The target was the ethyl tert-butyl ether degradation protein EthD from Helotiales: MASQEIVVTLLYPATEKFDMNYYLTSHMATVEKQFTPTGLTKWQVVKAAPDTGYSTVCHLWFKSKEAADECFASAGNIMADIPNYTDVKPVTIGGQVVGGN

The starting binder was an antibody Fv: VH: EVQLVESGGALVQPGRSLRLSCAASGFAFDYYEMHWVRQAPGKGLEWVSGISSDGSNIGYADSVKGRFTISRDNAKNSLYLQVNSLRAEDTALYYCVKLSQLNGGGKYANGFIDYWGQGTLVTVSS VL: DIVMTQFPLSLPVTPGEPASISCRSSQSLNNFGRLGSIDWYLQKPGQSPQLLIYLVANRASGVPDRFSGSGSGTDFTLKISRVEAEDVGVYYCMQDQFPYTFGQGTRLEIK

Co-folded model of the target and the binder:
């Protein structure tokens, strides 16, 4: 059976300015509080390997595309928080989960 | 202090060409994406073209594709716009603009316009 | 292309009164495949545009706190809590997804 589950991956281009403590304890706390009622099911933050062109990667799981779209449509305050932890805007890749455990 | 000084605007006939230049100072020019934005007399702002910090990614507005060529010389801290086959609708004040991102450069725009030049006027009239 | 529509296009205001400018995008700037934002620029008479608000709600250096931005999705707003004579000019929103597009501008004037 095909899953409706969606993963959105945010990739932060390499930068000298990324406050990981603020990101994990403040920014992602806000994301979790705001998005969980609408369908965020899991989040995961990864420190990217050197020489990948990125420094930080965030994965967000949503129960459906519609849930993800609804979360992001209300994310103005989330976007406005970016300068508090970094000087780069993330690249977004979203897609349907088609396999896994 | 960030400064962007444009030059090369002129009054020309349709079909002619110009080379617009922008001399940049006060920041590490080779770290920043640079763009051209234009404003027709009495009208609003229109994005024209952008170029990544290392020159590897270039974009054009549909209205200028095939006629305009953006380039940069990081050794000279200079941005250029070659404007060919000029039309009446290309009449505008052309701004050199700096984007805000440090060490940036990706497939998509990274940042906001934090500094604008004074503009150089291109007038296309028969 | 994402079309940005501003309203009102002309905004006469009595000094000391609030002002509100809306900017609407033709499609959501944020969804599972897009993380877009808007910035606001002010072009005072006879001057080049200058940055006012970036990333929806962040004031540029030197911008008074009477200016605030908000919004998400398709609807974005710039508010001036108390208009002063120096606020006269044309306000533009810009969305940052390729190709980059501006609203038509809102001319703020003192009544």
């Amino acid at each position: 059976m095909a899953s409706q589950e969606i993963v959105v991956t945010l990739l932060y281009p390499a930068t000298e300015k990324f406050d990981m403590n603020y990101y994990l304890t403040s920014h992602m706390a806000t994301v979790e509080k705001q998005f969980t009622p609408t369908g965020l099911t899991k989040w995961q933050v990864v420190k990217a390997a050197p020489d990948t062109g990125y420094s930080t990667v965030c994965h967000l799981w949503f129960k459906s595309k519609e849930a993800a779209d609804e979360c992001f449509a209300s994310a103005g305050n989330i976007m406005a928080d970016i300068p508090n932890y970094t000087d780069v805007k993330p690249v977004t890749i979203g897609g349907q989960v088609v396999g896994g455990n | 202090e960030v400064q962007l000084v444009e030059s090369g605007g002129a009054l020309v006939q349709p079909g002619r060409s110009l080379r617009l230049s922008c001399a940049a100072s006060g920041f590490a020019f080779d770290y920043y994406e640079m763009h051209w934005v234009r404003q027709a007399p009495g009208k609003g702002l229109e994005w024209v073209s952008g170029i990544s910090s290392d020159g590897s990614n270039i974009g054009y507005a549909d209205s200028v594709k095939g006629r305009f060529t953006i380039s940069r010389d990081n050794a000279k801290n200079s941005l250029y716009l070659q404007v060919n086959s000029l039309r009446a609708e290309d009449t505008a004040l052309y701004y050199c603009v700096k984007l805000s991102q440090l060490n940036g450069g990706g497939k998509y725009a990274n940042g906001f316009i934090d500094y604008w030049g004074q503009g150089t006027l291109v007038t296309v009239s028969s | 292309d994402i079309v940005m529509t501003q309203f009102p296009l002309s905004l006469p205001v009595t000094p000391g009164e609030p002002a509100s400018i809306s900017c609407r995008s033709s499609q959501s700037l944020n969804n599972f495949g897009r993380l877009g934002s808007i910035d606001w620029y002010l072009q005072k008479p006879g001057q080049s545009p200058q940055l006012l608000i970036y990333l929806v709600a962040n004031r540029a250096s030197g911008v008074p706190d009477r200016f605030s931005g908000s919004g998400s999705g398709t609807d974005f707003t710039l508010k001036i809590s108390r208009v002063e004579a120096e606020d006269v000019g044309v306000y533009y929103c810009m969305q940052d997804q390729f190709p980059y597009t501006f609203g038509q501008g809102t001319r703020l004037e003192i009544k």

Heavy- and light-chain residues are prefixed H: and L:, target residues are unprefixed, and numbering is sequential along each chain. All structures, and the effects of all changes, were computed rather than measured.

The site combined a helical stretch, from K65 to P83, with neighbouring loop and strand residues. In CDR-L1, L:N30 rested on F72, L:F32 on K65 and G94, and L:L35 on M79, P90 and T92. CDR-L2 met A80, I82 and P83, while the framework residues L:S72 and L:G73 hydrogen-bonded to the backbone of A73. L:D96 formed a salt bridge with K89, and H:Q101 lay against V88.

In round 1, predicted binding for L:N30→A was stronger than for the starting design, and the change was kept. Both side chains lay against F72, so the contacts alone did not explain the gain. A methyl group may have suited the aromatic ring better than a polar amide.

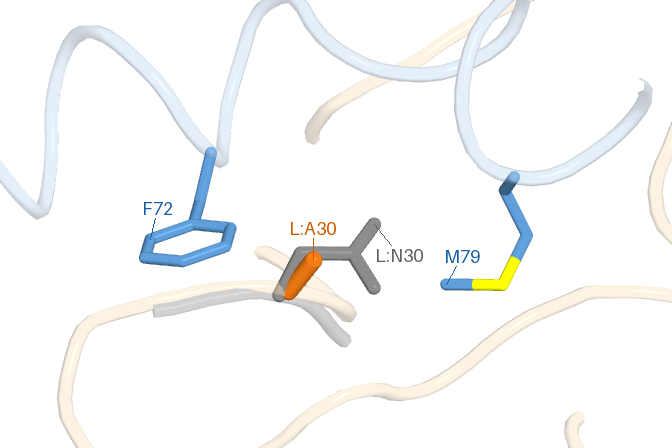
L:N30→A beside F72 and M79, with the old side chain gray, the new one orange and target residues blue. Only one of the repeated predictions is pictured each time, with dashes for its possible hydrogen bonds; the description keeps to bonds found in a majority of the models.

With H:Y108→L and H:A109→Q introduced in round 2, modelled affinity fell sharply. In CDR-H3, the tyrosine had only grazed V91 and the alanine had no lasting contact. The variant could not be placed reliably on the target, a loss these marginal contacts did not explain.

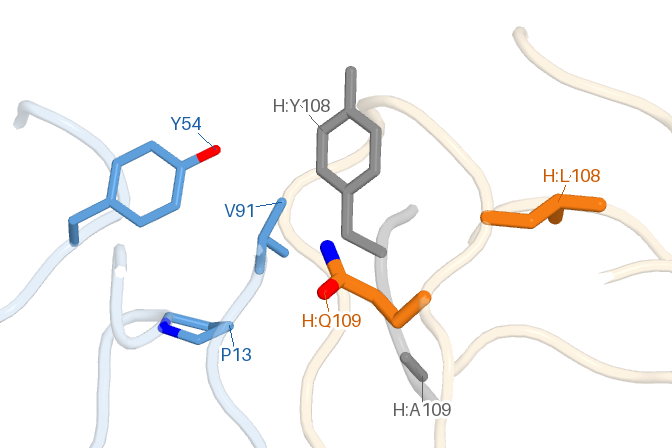
H:Y108→L and H:A109→Q near the target's P13, Y54 and V91.

In round 3, H:Y108→F, L:V56→Q and L:N58→F appeared to compromise predicted binding severely. L:V56 had lain against M79, while L:N58 had hydrogen-bonded to the A80 backbone and rested on P83. Phenylalanine cannot make that bond, and glutamine would bring polarity to the methionine, but no single change could be blamed.

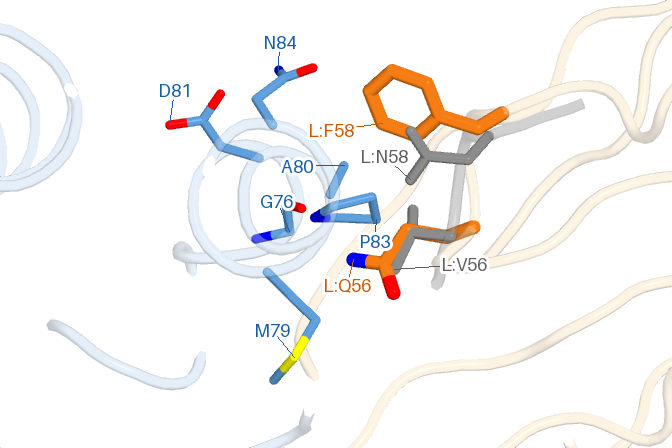
L:N58→F and L:V56→Q, superimposed on the earlier pose, near M79, A80 and P83.

The round 4 variant, H:Q101→N with H:G104→R, was modelled to engage the target far less strongly than the running best. H:Q101 had touched V88 and hydrogen-bonded to the K89 backbone, whereas H:G104 had no persistent partner. No dependable complex emerged. The shorter amide might have lost reach, or arginine might have disturbed a CDR-H3 shape that relied on glycine.

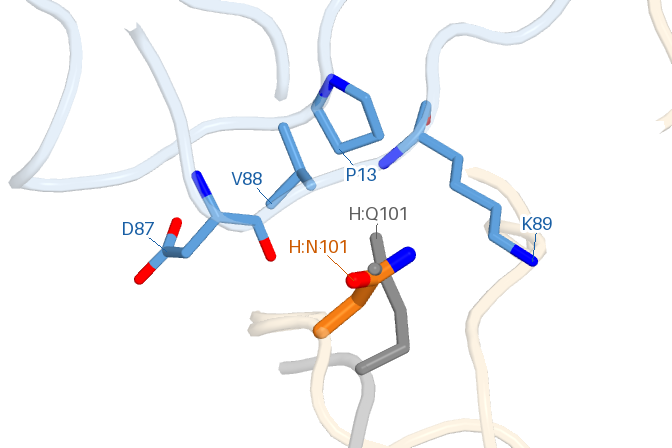
H:Q101→N near D87, V88 and K89.

Under H:E33→A, H:L99→S and L:F32→Y in round 5, the computed interaction was strongly disfavoured. Neither heavy-chain residue had made steady contact. L:F32, however, nestled among I6, V8, K65, G94 and G95 in the running best, its backbone hydrogen-bonded to D69, which made the added hydroxyl a natural suspect.

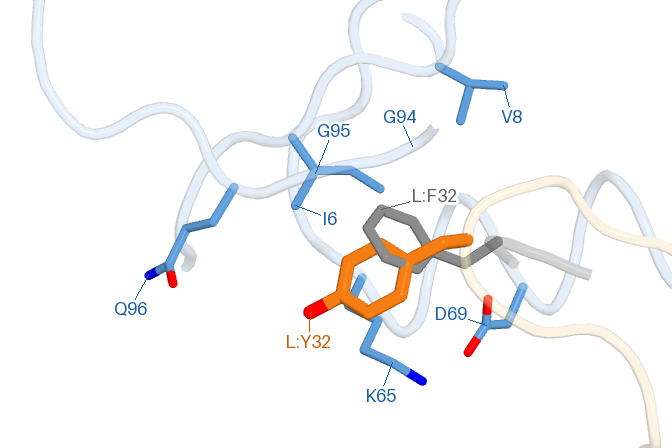
L:F32→Y among I6, V8, K65, D69 and G94.

Applied alone in round 6, L:F32→Y was predicted to be highly detrimental to binding. In this background, one hydroxyl sufficed to leave the binding mode uncertain. It may have crowded the strand surface, or been costly to bury beside the nonpolar I6 and V8.

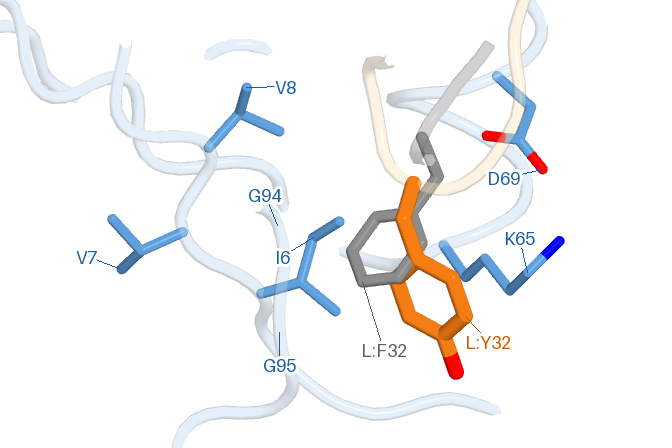
L:F32→Y with I6, V8, G94 and G95.

In round 7, expected binding strength for L:A30→N, L:F32→P and L:R34→H was far lower than for the running best. The first change undid the gain beside F72, and the third replaced an arginine that merely brushed T92. Proline removed the aromatic ring and the backbone NH at L:32, plausibly costing both the packing and the bond to D69, though its effect was not isolated.

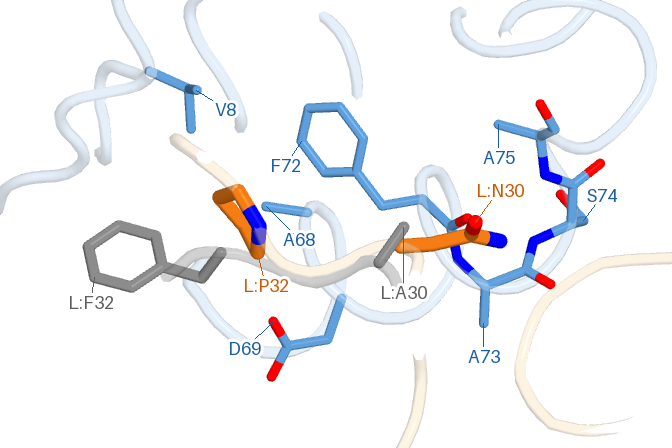
L:F32→P and L:A30→N, overlaid on the earlier pose, near V8, D69 and F72.

With L:S28→Y introduced in round 8, predicted affinity dropped steeply. This CDR-L1 serine had only skimmed A73, and the variant had no well-defined placement. Since there was little contact to lose, the likelier difficulty was accommodating a large ring beside the helix.

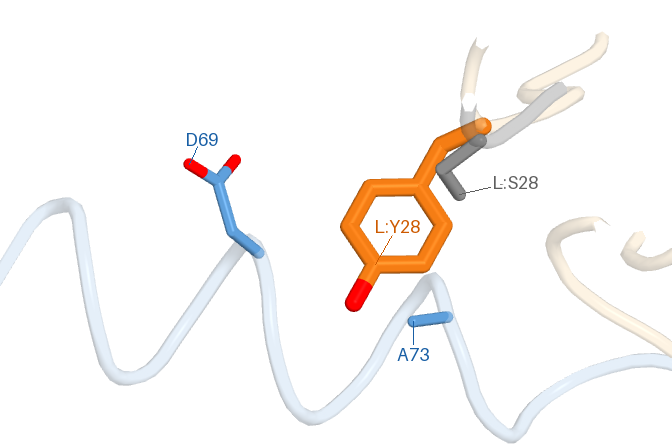
L:S28→Y, superimposed on the earlier pose, near D69 and A73.

In round 9, L:F32→P with L:A57→F appeared to weaken modelled binding greatly. Proline again removed the ring that had lain against I6 and V8. L:A57 in CDR-L2 had been just within reach of A80, so crowding by phenylalanine may also have contributed.

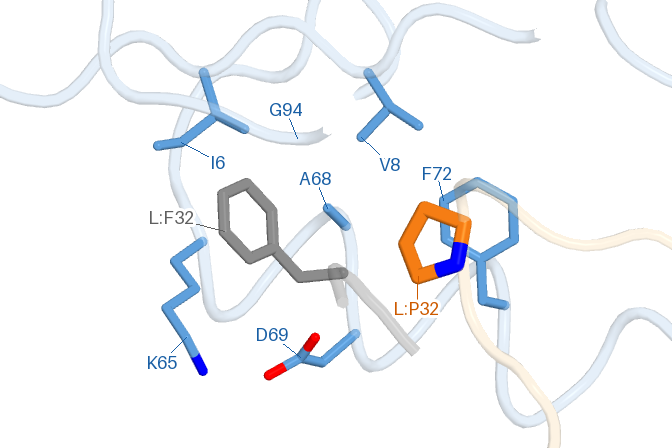
L:F32→P, overlaid on the earlier pose, among I6, V8, K65 and D69.

The round 10 variant, carrying H:Y108→P, L:S37→D and L:Y54→F, was predicted to engage the target much less strongly than the running best. L:S37 had adjoined M79, L:Y54 had rested on P83, and H:Y108 had grazed V91. A charge beside methionine, a missing framework hydroxyl and a constrained CDR-H3 were all possible causes.

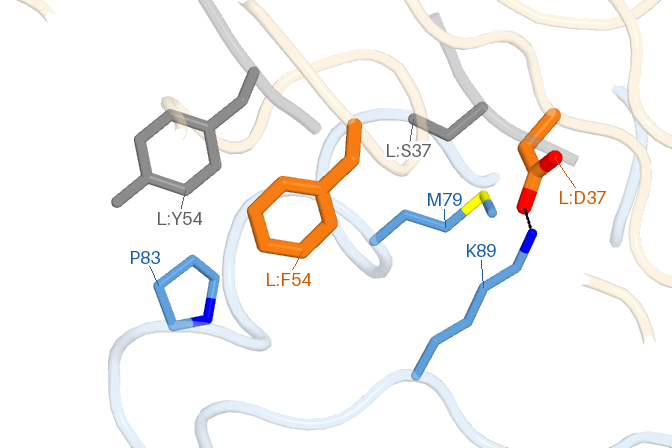
L:S37→D and L:Y54→F near M79, P83 and K89.

Under H:A109→Q alone in round 11, the computed interaction was essentially unaffected, and the change was not kept. Where alanine had no regular partner, glutamine made only glancing contact with P13, K89 and V91. This tolerance suggested that the loss in round 2 came from H:Y108→L or from the pairing.

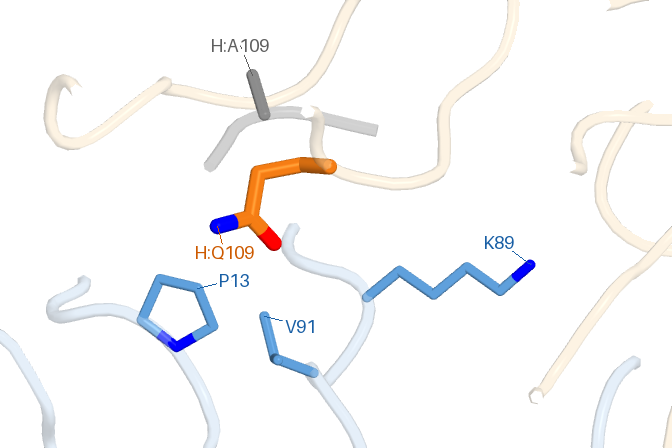
H:A109→Q near P13, K89 and V91.

Applied together in round 12, L:L55→V and L:N58→S were predicted to be very damaging to binding. The leucine had spanned M79, I82 and P83, and the asparagine had reached the A80 backbone. Both replacements were shorter and may have left CDR-L2 unable to close on the helical surface.

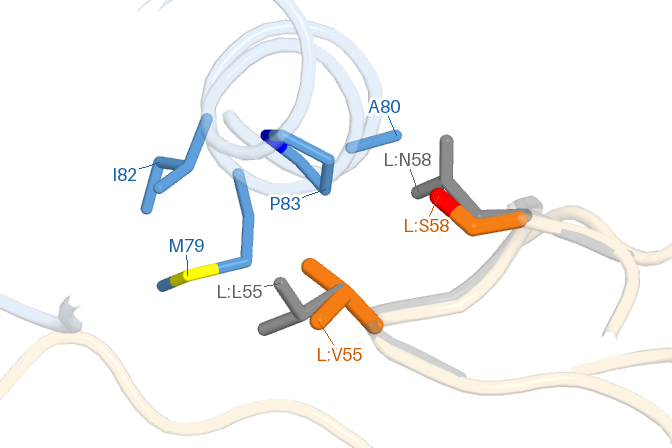
L:L55→V and L:N58→S, placed on the earlier pose, near M79, A80, I82 and P83.

In round 13, modelled binding for L:N31→V, L:R34→Y and L:L55→F was far weaker than for the running best. L:N31 had lightly touched D69 and F72, as L:R34 had T92, while L:L55 had made firmer contact. A rigid ring may have fitted poorly against M79, I82 and P83, although the CDR-L1 changes could equally have distorted their loop.

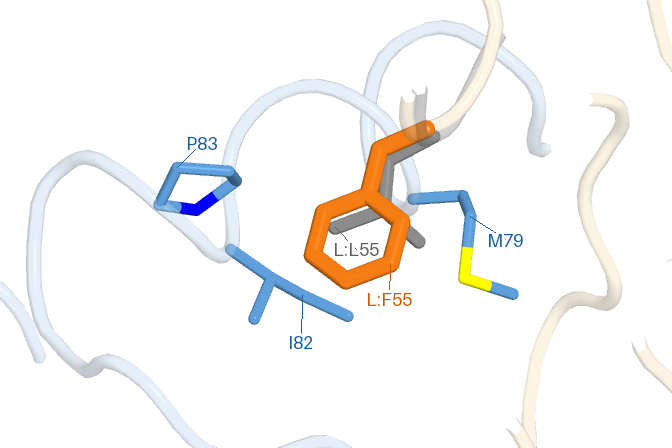
L:L55→F, overlaid on the earlier pose, beside M79, I82 and P83.

With only H:Q101→N introduced in round 14, predicted affinity held about steady, and the running best was retained. Asparagine lost the hydrogen bond to the K89 backbone and scarcely reached V88. Those contacts therefore seemed dispensable, which pointed to H:G104→R, alone or in combination, as the trouble in round 4.

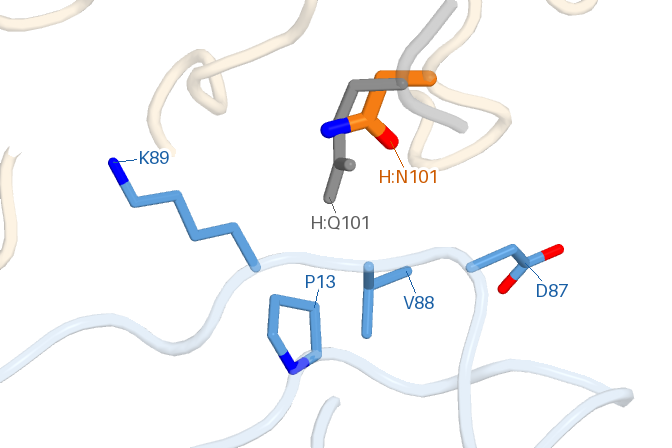
H:Q101→N with P13, D87, V88 and K89.

In round 15, H:L102→I with L:N58→D appeared to impair computed binding severely. H:L102 had been only peripheral to D87 and V88. Aspartate at L:58 would replace a hydrogen-bond donor with a negative charge near the A80 backbone, a plausible cause, though L:N58 was never changed alone.

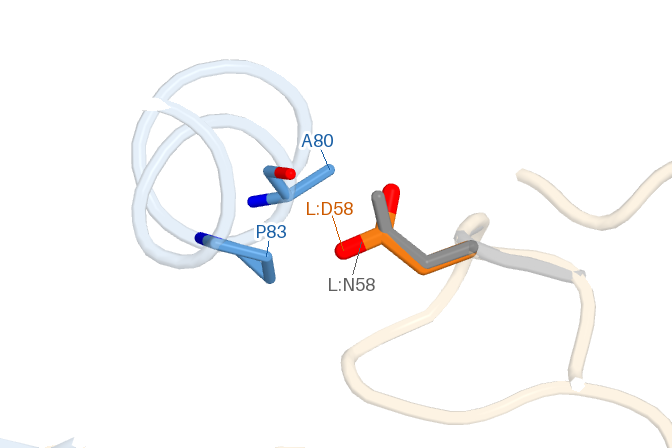
L:N58→D, superimposed on the earlier pose, beside A80 and P83.

The round 16 variant, combining H:A109→Q, L:F32→Y and L:G33→L, was modelled to engage the target more strongly than the running best, and all three changes were kept. L:Y32 preserved the packing against I6, K65 and G94 and the backbone bond to D69, but no longer lay against V8 or G95. L:L33 brushed G94 as well as T92, which glycine had already grazed, and H:Q109 had no lasting contact.

Tyrosine alone had been highly detrimental in the predictions and glutamine alone neutral, so context mattered. The neighbouring leucine may have reshaped or stiffened CDR-L1 enough to accommodate the hydroxyl, but it was never tested separately.

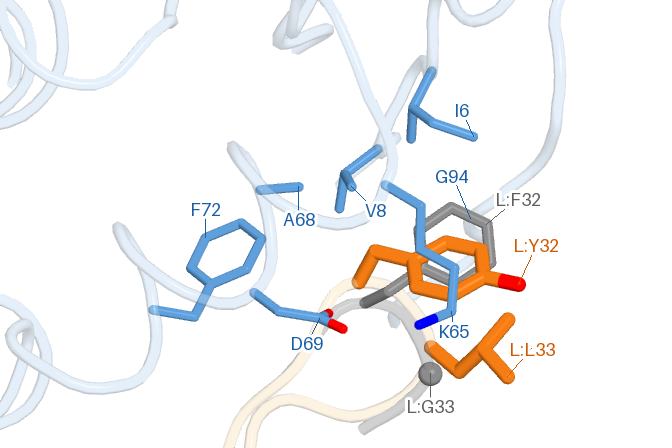
L:F32→Y and L:G33→L near I6, K65, D69 and G94.

Under L:V56→I and L:F98→L in round 17, the predicted interaction was favoured, and both changes were kept. The valine had by then only skimmed G76, M79 and A80, whereas isoleucine settled against G76, perhaps filling the space left by glycine's lack of a side chain. Neither residue at L:98, in CDR-L3, made steady contact. Elsewhere, K89 gained a hydrogen bond with the backbone of H:G111 and lost one with that of L:L35. The gain could not be assigned to either change.

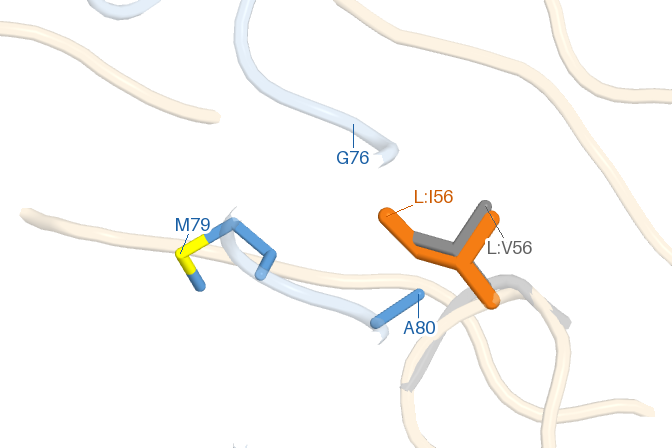
L:V56→I beside G76, M79 and A80.

This variant was the best overall, predicted to bind far better than the start. It carried H:A109→Q, L:N30→A, L:F32→Y, L:G33→L, L:V56→I and L:F98→L: VH: EVQLVESGGALVQPGRSLRLSCAASGFAFDYYEMHWVRQAPGKGLEWVSGISSDGSNIGYADSVKGRFTISRDNAKNSLYLQVNSLRAEDTALYYCVKLSQLNGGGKYQNGFIDYWGQGTLVTVSS VL: DIVMTQFPLSLPVTPGEPASISCRSSQSLANYLRLGSIDWYLQKPGQSPQLLIYLIANRASGVPDRFSGSGSGTDFTLKISRVEAEDVGVYYCMQDQLPYTFGQGTRLEIK

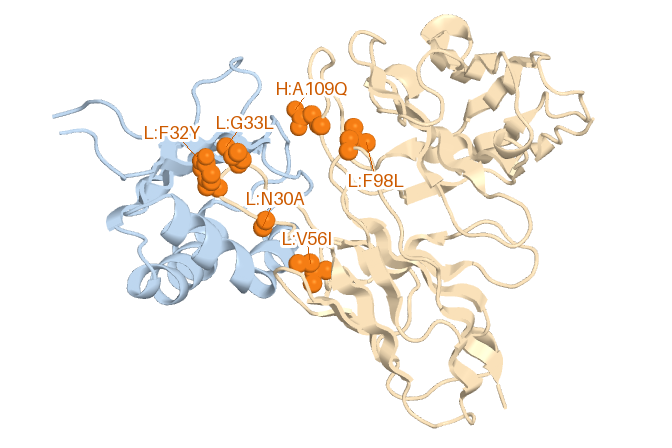
The final complex, with the target pale blue, the binder pale orange and the side chains that differ from the start as orange spheres.

For this target, the predictions favoured an interface carried mainly by the light chain. In CDR-L1, that meant a small nonpolar residue at L:30 against F72, an aromatic ring at L:32 against I6, K65 and G94, and leucine at L:35 against L10, F72, M79 and T92. In CDR-L2, it meant aliphatic side chains at L:55 and L:56 on the helical surface, and a neutral amide at L:58 for the A80 backbone. The framework bonds to A73 and the salt bridge from L:D96 to K89 persisted but were not tested, while H:101 and H:109 each tolerated a substitution.

The predictions disfavoured a large ring at L:28, and tyrosine at L:32 without the accompanying changes at L:33 and H:109. With less certainty, because the changes came in groups, they also argued against proline at L:32, acids near M79 or A80, and replacing L:L55, L:N58, H:G104 or H:Y108.